The binder covers a largely helical surface on the BTB domain of the human transcription regulator BACH1, where a hydrophobic patch is bordered by polar side chains and an acidic loop. All structures and outcomes here are computed rather than measured, with binding judged by scoring modelled interfaces.

Target sequence: CDVTIFVEGQRFRAHRSVLAACSSYFHSRIVGQADGELNITLPEEVTVKGFEPLIQFAYTAKLILSK

Starting minibinder, 94 residues: SRIARIIAILAEGNVTPREFVIYVGEILELAREQLDEGDHDIRRVGFRIFAKILSYAGVGGAGDDPEKARRLYSEIVSLLRELLAKLEAKAASN

A model of the two together, with the target as the first chain:
């Protein structure tokens, strides 16, 4: 994992490649960033309850598509 | 169906941005439970929803562009309807 996403103070570890492939929101925030660990804090409208299913969907779909 | 009922609530437009994100997450969770290896078209719609909902939250939270927020909301509802239609077609073909 090379990205940490903060949602309501909770940390979610992720991969830049998965996030950028699935979301232009993350792509725009990843492009031009320095090397090393990237930290992204999501807007307050994004709760853990809302985000957890979103990230799970992205990872499940990516693994199946990439085989 | 539960997904259809949620979409009806969202189409009325009387939800807060936090509620909208939660409802979209719930629909994607319910959809993911119904998917298998052969559902690439359905997963692509899910990816489009994922991308737009985060853009919506960013615009809505900042309050900088309410017209863009409304456009993203409408686009997401349309994609949720597309997702539901594909899930219903899948269920009917079993």
């Amino acid at each position: 994992c090379d990205v940490t996403i903060f949602v309501e103070g909770q940390r979610f570890r992720a991969h830049r490649s998965v996030l950028a492939a699935c979301s232009s929101y993350f792509h725009s925030r990843i492009v031009g960033q320095a090397d090393g660990e990237l930290n992204i804090t999501l807007p307050e409208e994004v709760t853990v309850k809302g985000f957890e299913p979103l990230i799970q969907f992205a990872y499940t779909a990516k693994l199946i598509l990439s085989k | 169906s539960r997904i259809a009922r949620i979409i009806a609530i969202l189409a009325e437009g009387n939800v807060t941005p936090r509620e909208f994100v939660i409802y979209v997450g719930e629909i994607l969770e319910l959809a993911r439970e119904q998917l298998d290896e052969g559902d690439h078209d359905i997963r692509r719609v899910g990816f489009r929803i994922f991308a737009k909902i985060l853009s919506y939250a960013g615009v809505g939270g900042a309050g900088d562009d309410p017209e863009k927020a409304r456009r993203l909301y409408s686009e997401i509802v349309s994609l949720l309807r597309e997702l539901l239609a594909k899930l219903e077609a899948k269920a009917a073909s079993n």

The binder meets this surface mainly through its second and third helices. Each variant is built on the running best, initially the starting design.

## Variant 1: positions 18 and 53

Histidine in place of Arg18, with leucine in place of Ile53, is predicted to diminish binding. On helix 2, Arg18 forms a salt bridge with target Glu8 and a hydrogen bond to the backbone of target Glu44; on helix 3, Ile53 touches target Leu54. Histidine probably lacks arginine's reach and charge, but the variant cannot be placed reliably, and neither substitution is isolated.

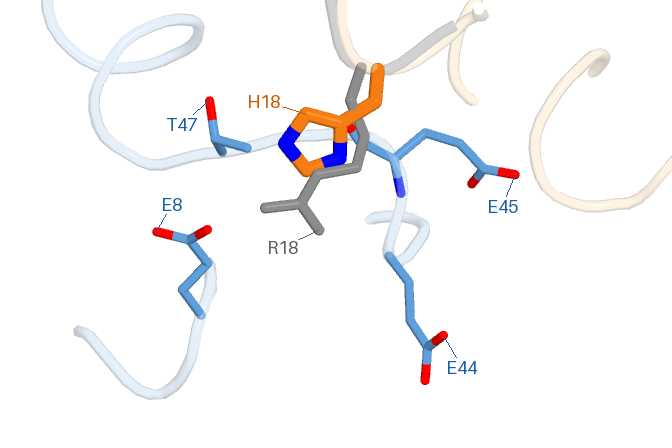
Histidine (orange) in place of Arg18 (gray), with target Glu8, Glu44, Glu45 and Thr47 in blue. The close-ups each come from a single predicted structure, whose polar contacts are dashed; the text follows the consensus of the predictions, so the two can differ.

## Variant 2: position 57

Isoleucine in place of Ala57 leaves computed binding about level. The larger helix 3 side chain keeps target Pro43 and reaches Val46, but binder Arg18 loses its salt bridge and hydrogen bond, which may cancel any benefit.

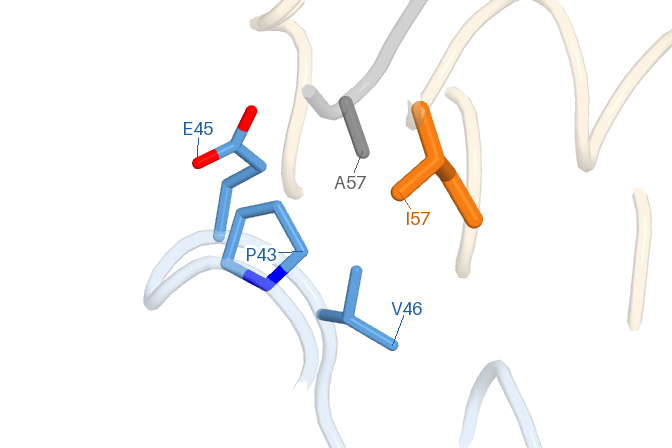
Isoleucine in place of Ala57, beside target Pro43, Glu45 and Val46.

## Variant 3: position 47

Leucine in place of Phe47 brings a large predicted gain. The phenylalanine on helix 3 lies against target Cys22, Ala61 and Leu65, whereas leucine settles against Ala58 and Ala61. Binder Arg44 picks up target Leu65, and binder Glu29 meets target Pro53. The smaller side chain may let both helices seat more comfortably. This variant becomes the running best.

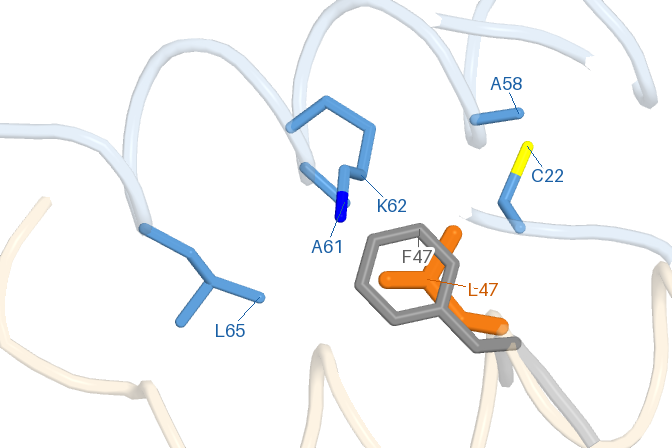
Leucine in place of Phe47, among target Cys22, Ala58, Ala61 and Leu65.

## Variant 4: position 54

With methionine in place of the binder's Leu54, computed binding goes up. This helix 3 position keeps its contacts with target Tyr25 and Phe26 and adds Leu42. A longer, flexible chain plausibly follows the aromatic rings to reach more hydrophobic surface. Met54 is carried forward.

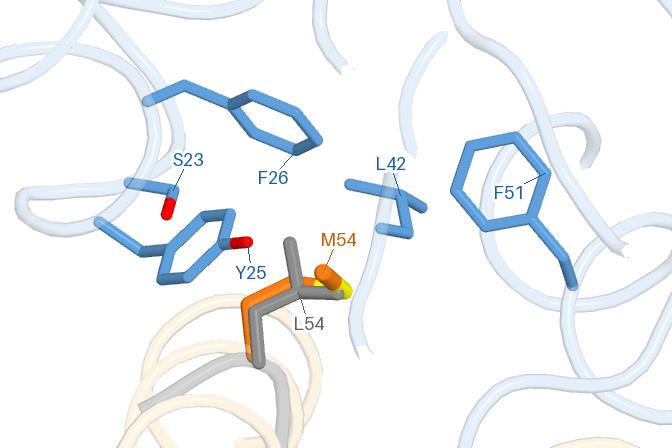
Methionine in place of binder Leu54, near target Tyr25, Phe26 and Leu42.

## Variant 5: position 50

Methionine in place of Phe50 is strongly disfavored by the calculation. From helix 3, the ring spans target Cys22, Ser23, Phe26, Leu54, Ile55 and Ala58, of which methionine retains only Leu54. This pocket seems to need the breadth of a ring as well as hydrophobicity.

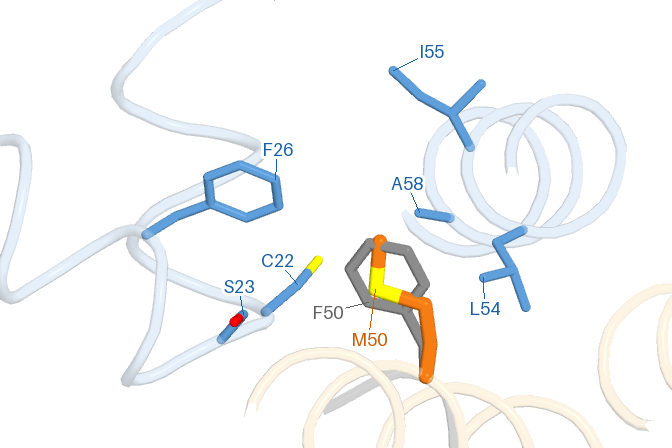
Methionine in place of Phe50, with target Cys22, Phe26, Leu54 and Ala58.

## Variant 6: position 22

Lysine in place of Ile22 makes little difference to predicted binding. The isoleucine on helix 2 rests against target Lys49, while lysine merely grazes target Gly50, suggesting that the original contact contributes little. Ile22 stays.

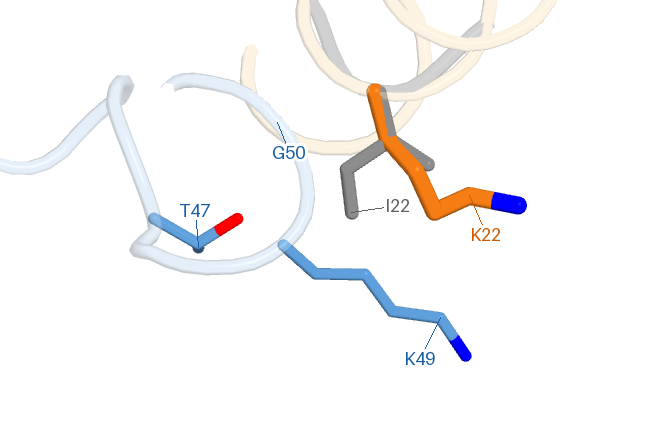
Lysine in place of Ile22, near target Thr47, Lys49 and Gly50.

## Variant 7: positions 25 and 40

Leucine in place of Gly25 and tryptophan in place of His40 together give a large predicted loss. Gly25 on helix 2 skims target Gly50, Pro53 and Leu54, and His40 on helix 3 touches target Leu65. Added bulk at either site could hold the proteins apart, but without a dependable model of the complex the cause remains open.

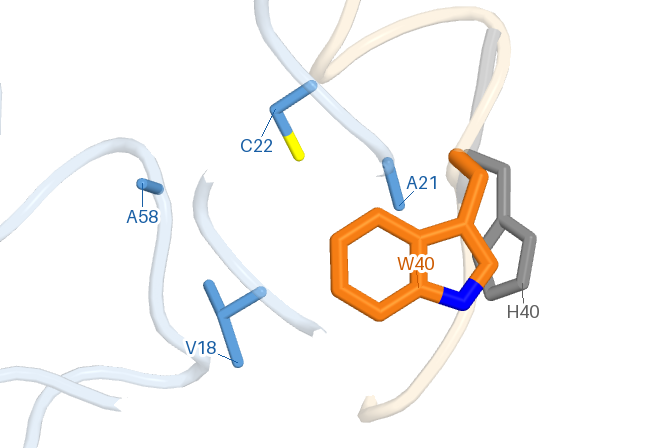
Tryptophan in place of His40, with the old binder overlaid on the new pose, near target Val18, Ala21, Cys22 and Ala58.

## Variant 8: position 51

Threonine in place of Ala51 sends computed binding sharply down. The alanine on helix 3 only brushes target Cys22 and Ser23, whereas threonine hydrogen-bonds to Ser23 and Ser24. These added contacts do not explain the loss. One possibility is that a side chain branching so near the backbone sits poorly in this helix.

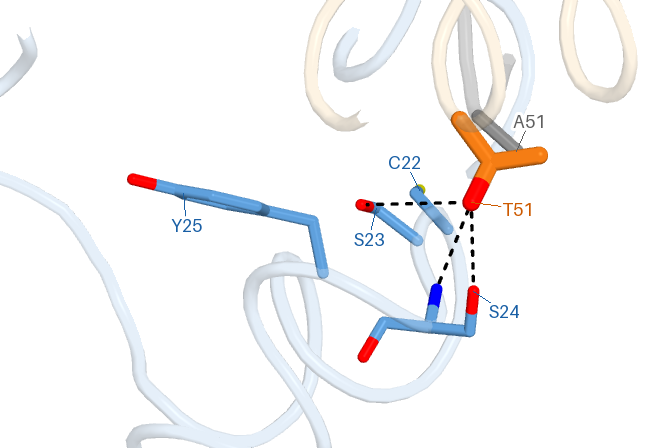
Threonine in place of Ala51, facing target Cys22, Ser23, Ser24 and Tyr25.

## Variant 9: positions 46 and 53

The variant with tyrosine in place of Gly46 and tryptophan in place of Ile53 is far inferior by the score. Both lie on helix 3, where Gly46 lightly touches target Phe57 and Ile53 leans on target Leu54. No trustworthy pose emerges. The rings may crowd the interface, though their effects cannot be separated.

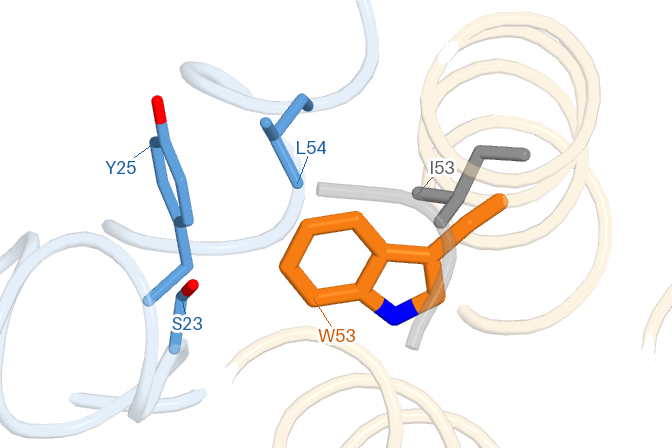
Tryptophan in place of Ile53, with target Ser23, Tyr25 and Leu54.

## Variant 10: positions 40 and 43

Isoleucine in place of both His40 and Arg43 is predicted to diminish binding. Early in helix 3, position 40 still touches target Leu65, while position 43 keeps target Ala61 and Ile64 and adds Leu65. Nearby, binder Leu47 trades target Ala58 and Lys62 for Cys22 and Phe57. The reshuffled contacts offer no clear cause.

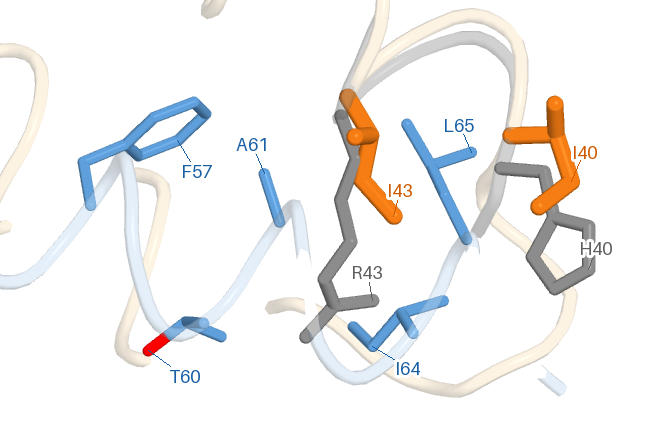
Isoleucine in place of both Arg43 and His40, beside target Ala61, Ile64 and Leu65.

## Variant 11: position 61

With serine in place of Gly61, computed binding holds steady. A backbone hydrogen bond from helix 3 to target Glu45 gives way to contact with target Pro43, apparently an even exchange. The running best keeps glycine.

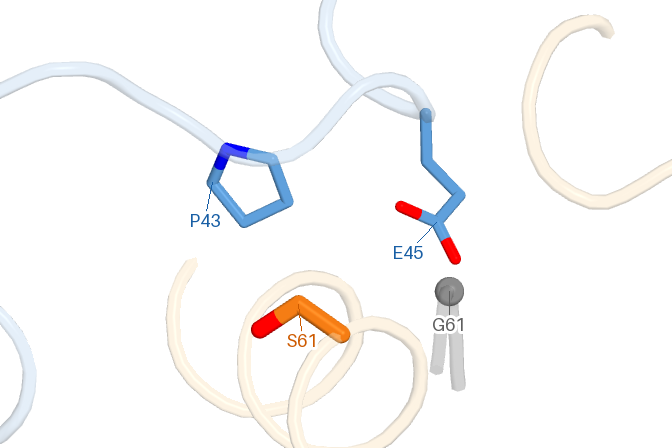
Serine in place of Gly61, next to target Pro43 and Glu45.

## Variant 12: position 43

Isoleucine in place of Arg43, on its own, is roughly neutral by the score. It again keeps target Ala61 and Ile64 and adds Leu65, so arginine's charge appears dispensable. The loss in variant 10 therefore points to replacing binder His40, at least in that pairing. The running best is unchanged.

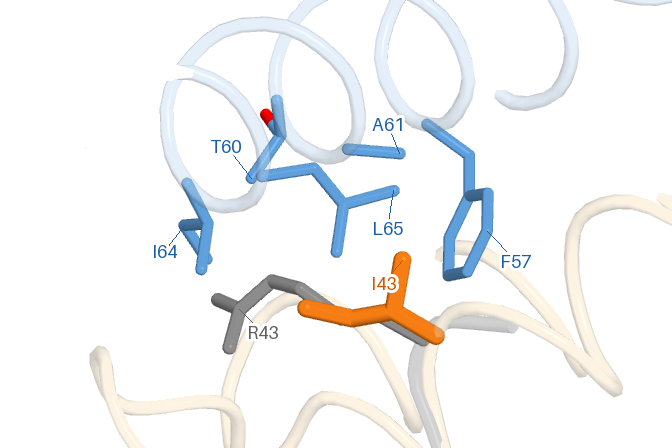
Isoleucine in place of Arg43, with target Phe57, Ala61, Ile64 and Leu65.

## Variant 13: positions 43 and 51

Alanine in place of Arg43, with asparagine in place of Ala51, is predicted to boost binding. Despite its size, Ala43 retains target Ala61 and Ile64 and gains Leu65. Where Ala51 made only glancing contact, Asn51 lies against target Ser23 and hydrogen-bonds to the side chain and backbone of Ser24. Binder Ser55 also bonds to target Ser24.

Threonine made similar bonds from position 51 and fared badly, so any benefit from asparagine probably depends on its shape and reach. Neither substitution can be credited alone, and both join the running best.

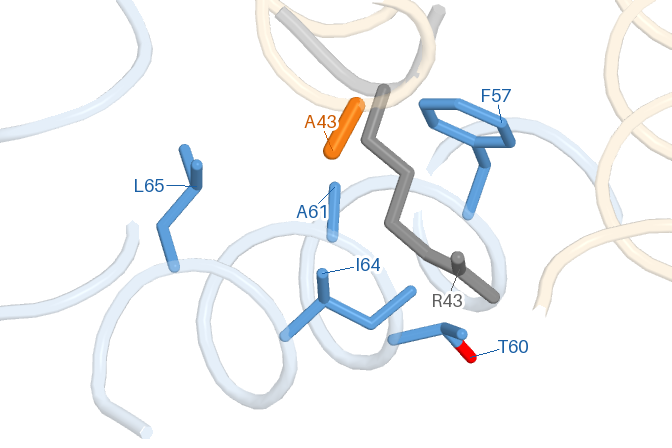
Alanine in place of Arg43, near target Ala61, Ile64 and Leu65.

## Variant 14: position 39

Valine in place of Asp39 yields no appreciable predicted change. The aspartate, in a binder loop, scarcely reaches target Ile64, and valine makes no consistent contact, as might be expected at the periphery. Asp39 is retained.

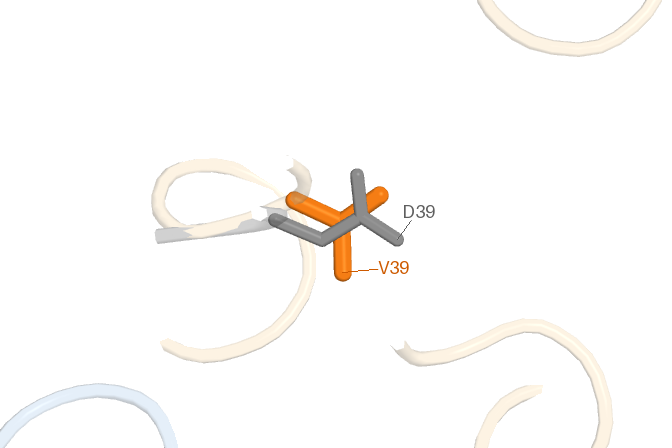
Valine in place of Asp39, with no target residue close enough to show.

## Variant 15: positions 28 and 32

Methionine in place of Leu28, with serine in place of Arg32, is neither favored nor disfavored by the calculation. On helix 2, methionine covers target Leu54 and Phe57 as leucine does. Serine keeps target Phe57 but gives up Thr60 and the hydrogen bond to Gln56. Those contacts may matter little, or methionine may compensate. Neither substitution is kept.

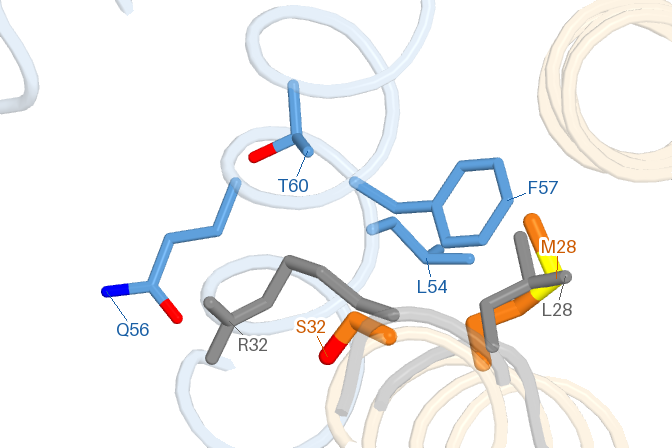
Serine in place of Arg32 and methionine in place of Leu28, with target Leu54, Gln56, Phe57 and Thr60.

## What the predictions favor

The best design overall is variant 13, far superior to the start by the score. It carries leucine in place of Phe47, methionine in place of Leu54, alanine in place of Arg43 and asparagine in place of Ala51.

Final sequence: SRIARIIAILAEGNVTPREFVIYVGEILELAREQLDEGDHDIARVGLRIFNKIMSYAGVGGAGDDPEKARRLYSEIVSLLRELLAKLEAKAASN

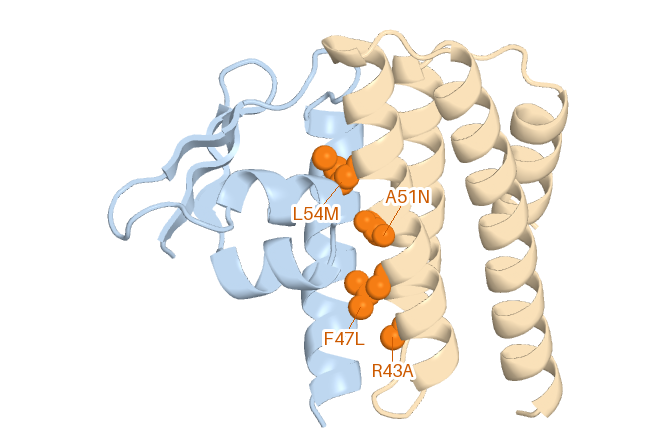
The final complex, with the target pale blue, the binder pale orange and side chains that differ from the start as orange spheres.

The predictions favor a closely fitted hydrophobic face on binder helix 3. It has phenylalanine at 50 in the pocket around target Phe26 and Leu54, leucine at 47 against target Ala58 and Ala61, and methionine at 54 reaching target Tyr25, Phe26 and Leu42. Alanine at binder position 43 and asparagine at 51 are favored as a pair, the latter offering hydrogen bonds to target Ser24. On helix 2, a hydrophobic residue at 28 covers target Leu54 and Phe57, while Arg18 complements target Glu8. Binder positions 22, 39, 57 and 61 tolerate the substitutions tried, without predicted gain.

The calculation argues against methionine at binder position 50 and threonine at 51. Less certainly, since the evidence comes from paired substitutions, it favors keeping the binder's Arg18, His40 and Ile53 and avoiding bulk at Gly25 and Gly46. On this surface, predicted binding appears to reward side chains that fit the available space more than extra size or hydrogen bonds alone.